Designing a minibinder against methylated-DNA--protein-cysteine methyltransferase

The target is methylated-DNA--protein-cysteine methyltransferase: MKNANVYTIMPSKLGDVTLQANEEGLLGIWFETCTTKPDELGTEQASHPVLKQASVELNEYFDGNRQSFDVPLAAKGTDFQKQVWKALTTIPFGETWSYQELANAIGNPKAVRAVGLANGKNPISVIVPCHRVIGKSGKLTGYAGGLERKQALLKLEGIDV

The starting binder is: SMSEDELIDLLQRLFSRVNFSEEDIRVAERIMMMANEGDDEEAFERALRRFLRKNRKKLQRFLRNNPYRFSEEELEALRRALQ

Structure prediction before any mutation:
């Protein structure tokens, strides 16, 4: 059975957000300026159950009324990327990890640079919390949605960087 | 010299702006693991040279089109890696 992609665009205080899903779950969340957004999004269908759930949960997060997410995720990527993205979901709201801590969490402490790359390729902004990973120095580096948005997300979560 | 955090930032910027195939992303993942292990430097250098050669035009285009988004030090490091 062909698994058709659907999308919707919702407003947010950090700019418009594109959400993409299929029958398995959420495929992506991209801010306006994100260069990793795919050219082909599928059919616009705000009524799709996964997109409705993601939109509700994102609005609650931005309003300060949600700290974790229940919407099913179905991000596509290499096996290594998916392993890293799954580990990201275990970083609690309001906390940060280093790239070394993320490598340790996937059981591959030697893979710090590869983990950093996978973190930057995260297709599901916010819900897969790649913004919660910062360098050991505490400096903000790299984020597909831009450093200003990374700083804003951390500030929303009570982290002043 | 570039810290590990700075190298990760550079790699993240590069891979966000250059459209590498999924196969090449897997190769890059392997190369970065080799760099951290240090067990077989000859294999690492061969894999890196092959990756850079395969993607040379994409990497050169990236450097030409986005020089102001990086420090001069970062740009020079990228240019040296492509030689």
């Amino acid at each position: 059975m062909k698994n058709a992609n659907v999308y919707t665009i919702m407003p947010s205080k950090l700019g418009d957000v594109t959400l993409q899903a299929n029958e398995e779950g959420l495929l992506g969340i991209w801010f306006e300026t994100c260069t990793t957004k795919p050219d082909e999004l599928g059919t616009e269908q705000a009524s799709h159950p996964v997109l409705k759930q993601a939109s509700v949960e994102l609005n609650e997060y931005f309003d300060g009324n949600r700290q974790s997410f229940d919407v099913p995720l179905a991000a596509k990527g290499t096996d290594f990327q998916k392993q890293v993205w799954k580990a990201l979901t275990t970083i609690p709201f309001g906390e940060t990890w280093s790239y070394q801590e993320l490598a340790n969490a996937i059981g591959n402490p030697k893979a710090v640079r590869a983990v950093g790359l996978a973190n930057g390729k995260n297709p599901i902004s916010v819900i897969v919390p790649c913004h919660r990973v910062i360098g050991k120095s505490g400096k903000l580096t790299g984020y597909a949605g831009g450093l200003e948005r990374k700083q804003a997300l951390l500030k929303l979560e009570g982290i002043d960087v | 010299s570039m810290s590990e955090d700075e190298l990760i930032d550079l790699l993240q910027r590069l891979f966000s702006r250059v459209n590498f195939s999924e196969e090449d992303i897997r190769v890059a993942e392997r190369i970065m693991m080799m760099a951290n292990e240090g067990d077989d430097e000859e294999a690492f250098e061969r894999a890196l040279r092959r990756f850079l050669r395969k993607n040379r035009k994409k990497l050169q285009r990236f450097l030409r089109n986005n020089p102001y988004r990086f420090s001069e030090e970062e740009l020079e490091a990228l240019r040296r890696a492509l030689q």

All structures and binding outcomes here are computed predictions, not experimental measurements.

Computed for p.Glu4Val/p.Asp5Leu/p.Ser16Asn: much tighter binding than the starting design. Binder Glu4 gives up its salt bridge to target Arg113, Leu5 loses the aspartate's hydrogen bond to the target's Lys136 backbone, and Asn16 settles against target Gly120. The pose shifts, and binder Asp9 takes over the pairing with Arg113. The new seating may matter more than any one side chain. This mutant becomes the reference, the best design so far and the base for further changes.

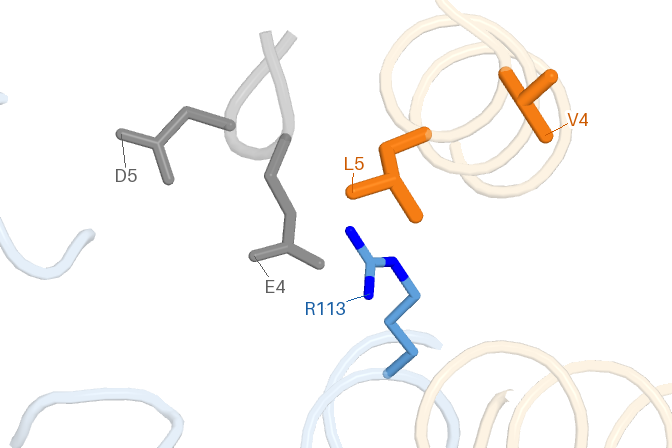
Binder changes p.Glu4Val/p.Asp5Leu near target Arg113, with the old binder laid onto the new pose, old side chains gray, new ones orange and target residues blue. These views use one predicted model apiece and draw its polar contacts as dashes; the description keeps to bonds found in a majority of the models.

The predicted consequence of p.Phe15Asp/p.Asn19Gln/p.Asn66Thr is greatly weakened binding. In the reference, the backbone of binder Phe15 hydrogen-bonds to target Lys121, Asn19 bonds to the target's Thr36 backbone, and Asn66 grazes target Thr35. The mutant has no reliable pose to inspect, but aspartate is a poor helix former and could unsettle the first helix.

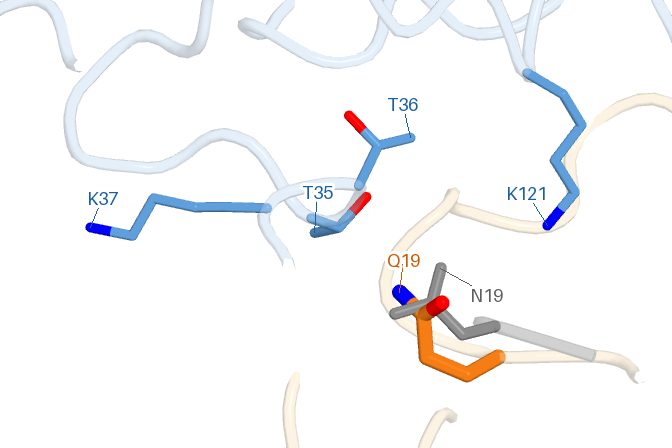
Binder change p.Asn19Gln with target Thr35, Thr36, Lys37 and Lys121.

Making p.Asp9Tyr/p.Arg26Asn/p.Met32Asp yields a binder expected to grip far less firmly than the reference. It cannot be placed with confidence. Tyrosine cannot reproduce the salt bridge to target Arg113, and binder Asp32 puts a charge where methionine lay against target Arg113, Ala114 and Leu117. Either could be costly, as could shortening binder Arg26, which rested on target Thr78.

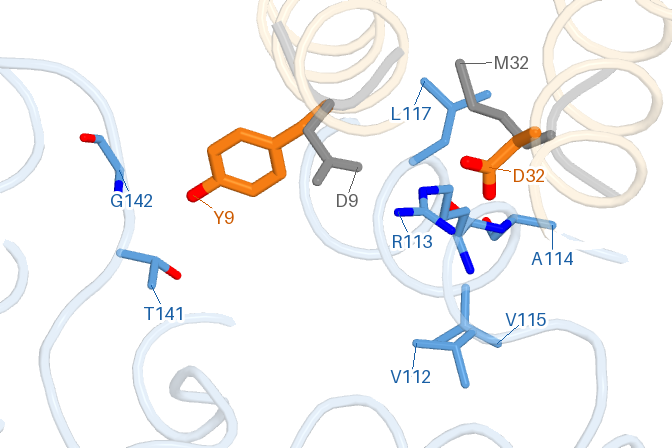
Binder changes p.Asp9Tyr/p.Met32Asp laid onto the earlier pose, with target Arg113, Ala114, Leu117 and Thr141.

The p.Arg13Tyr/p.Arg26Met/p.Phe62His mutant's modelled grip is much looser than the reference's. Binder Arg13 had no lasting contact, while Arg26 and Phe62 leaned on target Thr78 and Thr35, respectively. No dependable pose emerges, and those modest contacts do not explain so large a loss.

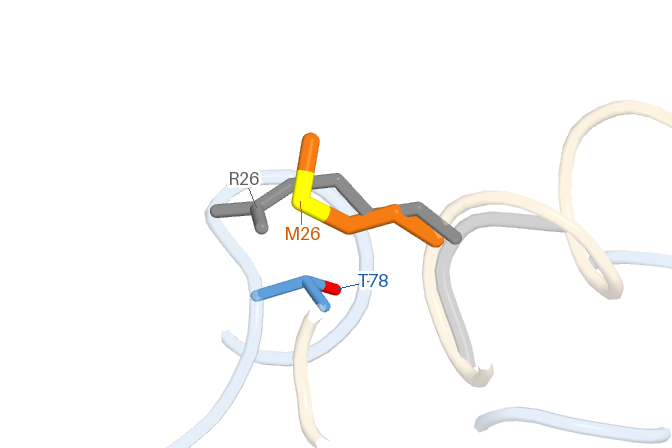
Binder change p.Arg26Met beside target Thr78.

The binding prediction for p.Asn16Val/p.Asn19Pro/p.Ile25Gly is a large loss. Binder Val16 adds contacts with target Leu117 and Lys121, but Pro19 drops the hydrogen bond to target Thr36, and Gly25 loses isoleucine's packing against target Thr78 and Gln81. Glycine may also loosen the second helix, so extra contacts at one site are no guarantee of a better design.

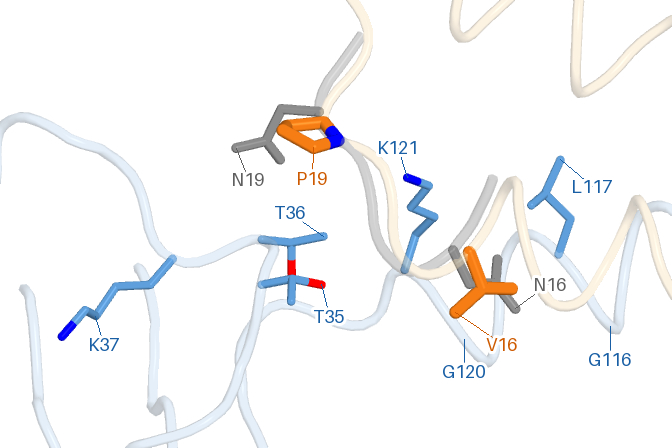
Binder changes p.Asn16Val/p.Asn19Pro with target Thr36, Leu117, Gly120 and Lys121.

Computed for p.Met32Gln/p.Tyr68Val/p.Glu74Val: much weaker binding, with no trustworthy pose. Of these binder residues, only Met32 held steady contact, against target Arg113, Ala114 and Leu117. A polar amide probably suits that largely nonpolar patch poorly, though the valines might also disturb the binder's fold.

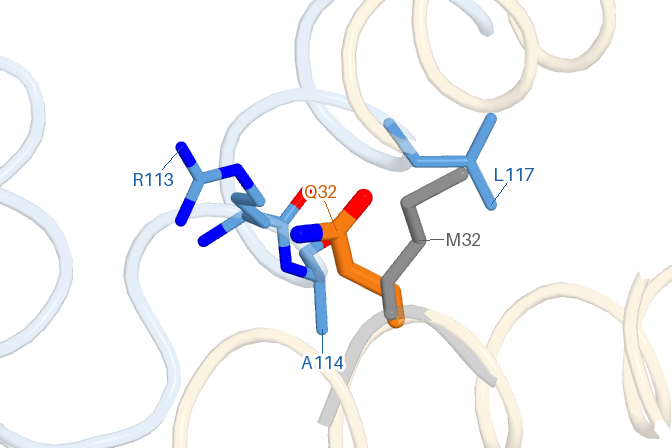
Binder change p.Met32Gln laid onto the earlier pose, with target Arg113, Ala114 and Leu117.

The predicted consequence of p.Gln12Met/p.Ile25Asp/p.Asn36Asp is strengthened binding. Binder Met12 gives up a hydrogen bond to the target's Arg113 backbone and lies against Arg113 and Leu117. Asp25 trades packing on target Thr78 for a hydrogen bond to target Gln81. Where binder Asn36 bonded to the backbone of target Lys110 and Arg113, Asp36 bonds to that of Val112, Arg113 and Ala114. These residues begin a target helix, whose exposed backbone NH groups are natural partners for a carboxylate. Such capping is a plausible contributor, although the changes are not tested separately. All three carry forward in the new reference.

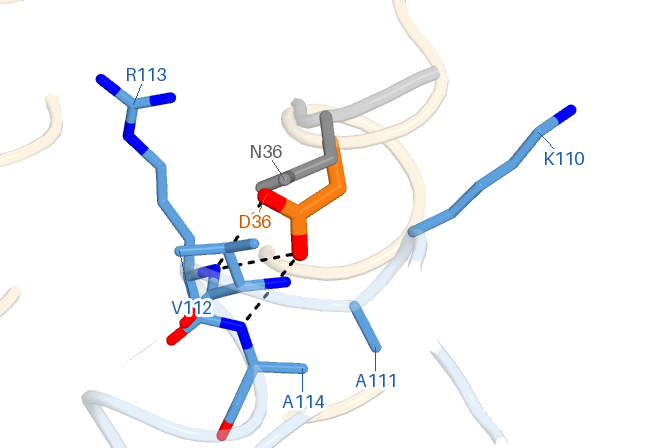
Binder change p.Asn36Asp with target Lys110 through Ala114.

Making p.Arg17Lys/p.Asn19Ser/p.Glu22Ile yields a binder expected to grip about as firmly as the reference. Binder Lys17 keeps the backbone hydrogen bond to target Thr35, and Ile22 rests on target Gly77 and Thr78 as glutamate did. Ser19 loses the bond to target Thr36, perhaps offset by a new salt bridge from binder Asp25 to target Lys121. The reference stays.

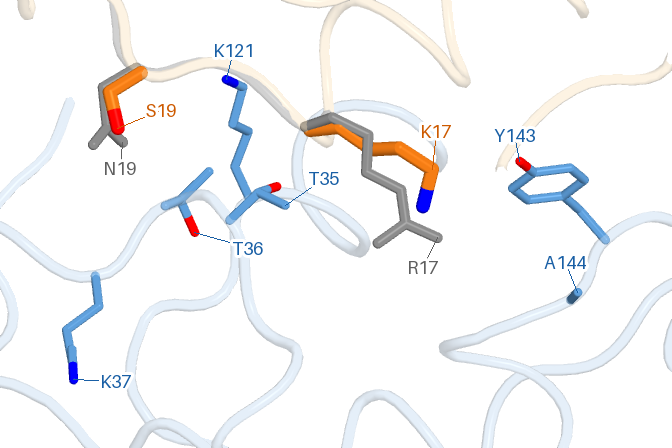
Binder changes p.Arg17Lys/p.Asn19Ser with target Thr35, Thr36, Lys121 and Tyr143.

The p.Met12Asp/p.Arg17Tyr/p.Glu29Asn mutant's modelled grip is far looser than before. Its placement is uncertain, but binder Asp12 would bring a charge up to target Leu117, where methionine packed. The shorter Asn29 may also fall short of target Thr78 and Phe80, losing glutamate's hydrogen bond to the former and packing against both.

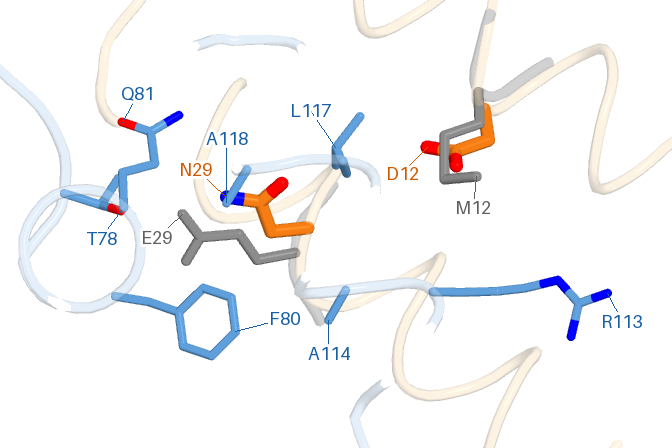
Binder changes p.Met12Asp/p.Glu29Asn laid onto the earlier pose, with target Thr78, Phe80, Arg113 and Leu117.

The binding prediction for p.Phe15Leu/p.Asn16Gln/p.Glu22Arg is essentially no change. Binder Leu15 retains the backbone bond to target Lys121, and Gln16 adds a bond to the target's Gly116 backbone, while binder Phe20 slips off Lys121. Arg22 still sits on target Gly77 and Thr78 despite the charge reversal, suggesting that charge matters little there. These changes are not kept.

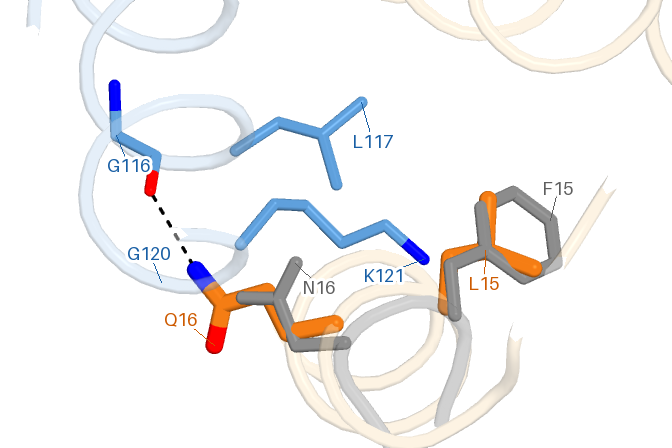
Binder changes p.Phe15Leu/p.Asn16Gln with target Gly116, Leu117, Gly120 and Lys121.

Computed for p.Asn16Met/p.Phe20Glu/p.Arg26Asn: much weaker binding. Binder Met16 adds packing on target Leu117 and Asn26 still reaches target Thr78, but Glu20 loses phenylalanine's contact with target Lys121 and forms no salt bridge instead. Backbone bonds from binder Phe15 and Val18 to Lys121, and from Arg17 to target Thr35, disappear too. Although binder Asn19 and Asp25 pick up Lys121, the pattern suggests a disturbed loop after the first helix.

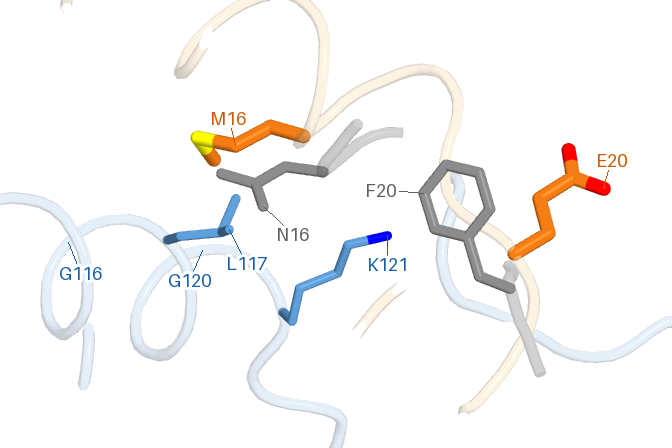
Binder changes p.Asn16Met/p.Phe20Glu with target Gly116, Leu117, Gly120 and Lys121.

The predicted consequence of p.Met12Ala/p.Arg17Leu/p.Met33Phe is roughly preserved binding. Binder Ala12 only brushes target Leu117, and Leu17 keeps the backbone bond to target Thr35. Phe33 retains methionine's contacts with target Phe80 and Ala114 and adds Ala111. Either bulk at position 12 is dispensable or gains elsewhere compensate. The reference is unchanged.

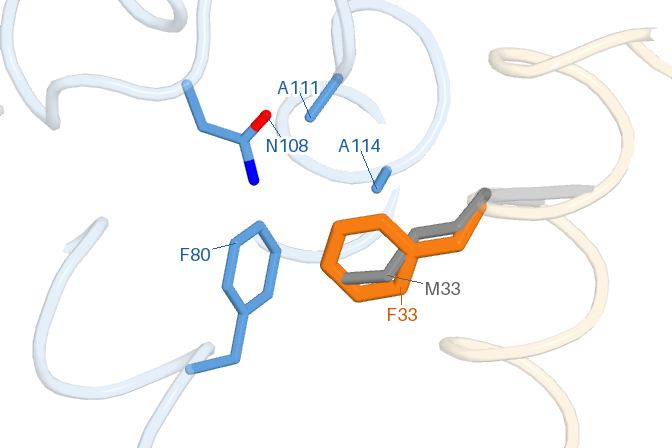
Binder change p.Met33Phe with target Phe80, Asn108, Ala111 and Ala114.

Making p.Arg17Tyr/p.Phe20Met/p.Arg69Phe yields a binder expected to hold about as firmly as the reference, which it does not replace. Binder Met20 only skims target Lys121, and Phe69 swaps a bond to the target's Thr33 backbone for packing on Thr35. Tyr17 keeps its backbone bond to that threonine, pointing to Asp12 or Asn29 as the likelier trouble in the earlier Tyr17 mutant.

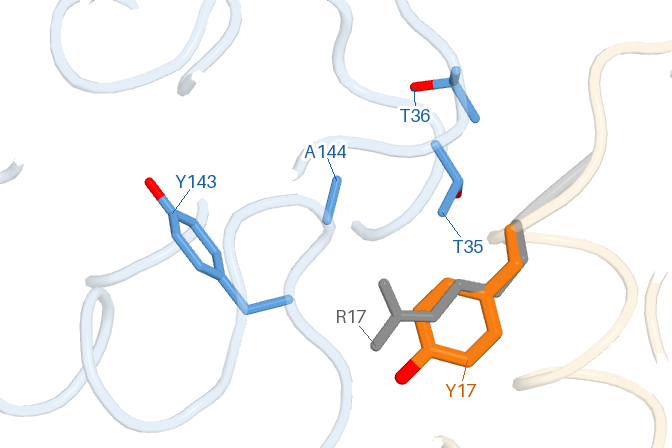
Binder change p.Arg17Tyr with target Thr35, Thr36, Tyr143 and Ala144.

The p.Asp9Tyr/p.Phe20His/p.Ala35Asn mutant's modelled grip is much looser, with no convincing pose. Binder Asp9's salt bridge to target Arg113 is again removed, His20 replaces the nonpolar ring against target Lys121, and Asn35 enlarges a residue that just grazed Arg113. A second loss with Tyr9 supports a role for the salt bridge without proving it.

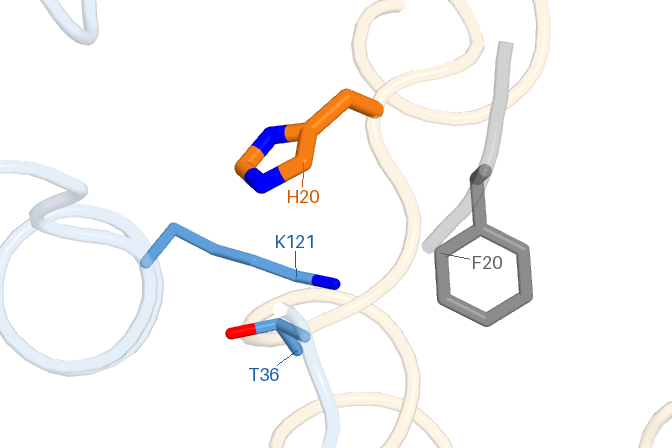
Binder change p.Phe20His laid onto the earlier pose, with target Thr36 and Lys121.

The binding prediction for p.Arg17Gln/p.Glu45Met/p.Phe62Val is little or no change. Binder Gln17 preserves the backbone bond to target Thr35, and position 45 makes no steady contact either way. Val62 loses the ring's packing on Thr35, which seems expendable, though a new salt bridge from binder Asp36 to target Arg113 may compensate. The reference stands.

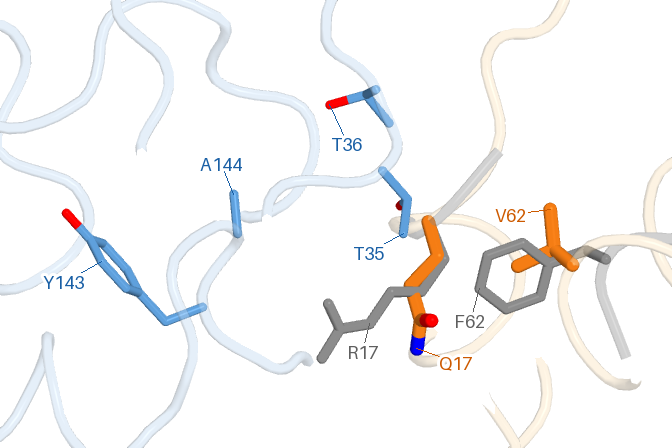
Binder changes p.Arg17Gln/p.Phe62Val with target Thr35, Thr36, Tyr143 and Ala144.

The best design overall carries p.Glu4Val/p.Asp5Leu/p.Gln12Met/p.Ser16Asn/p.Ile25Asp/p.Asn36Asp and is predicted to bind far better than the start, with a confidently modelled interface. Its sequence is: SMSVLELIDLLMRLFNRVNFSEEDDRVAERIMMMADEGDDEEAFERALRRFLRKNRKKLQRFLRNNPYRFSEEELEALRRALQ

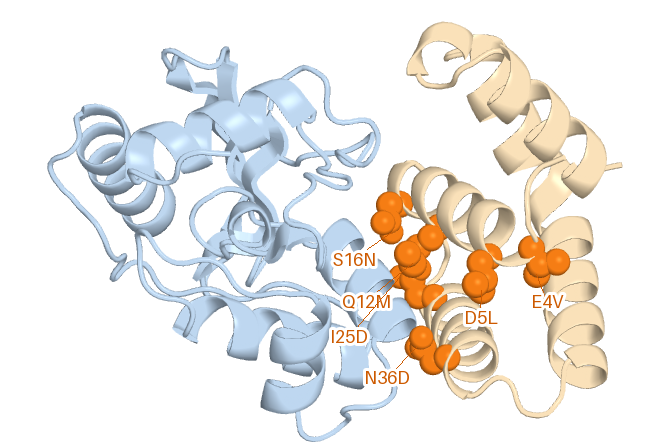
The whole final complex, with the target pale blue, the binder pale orange and side chains that differ from the start as orange spheres.

The predictions favor a binder that surrounds the target helix running from Val112 to Lys121 with acidic anchors and nonpolar packing. Since changes always come in groups, each preference is an inference. Binder Asp9 pairs with target Arg113, Asp36 caps the helix, and Met32 covers target Ala114 and Leu117. Beside them, the binder does well with an uncharged residue at 12 and methionine or phenylalanine at 33. Binder Asp25 and Glu29 supply hydrogen bonds to target Gln81 and Thr78.

Binder residues 15 to 20 hold target Thr35, Thr36 and Lys121 largely through backbone bonds. Here the predictions favor nonpolar side chains at 15 and 20 and an amide at 16, while 17 and nearby 22 accept varied chemistry. They argue against tyrosine at 9, aspartate at 12 or 15, polar residues at 20 or 32, proline at 19, glycine at 25 and a shortened side chain at 29. Binder Arg26 is also safest left alone, since every mutant replacing it is predicted to bind much worse, even though its contact with target Thr78 appears dispensable.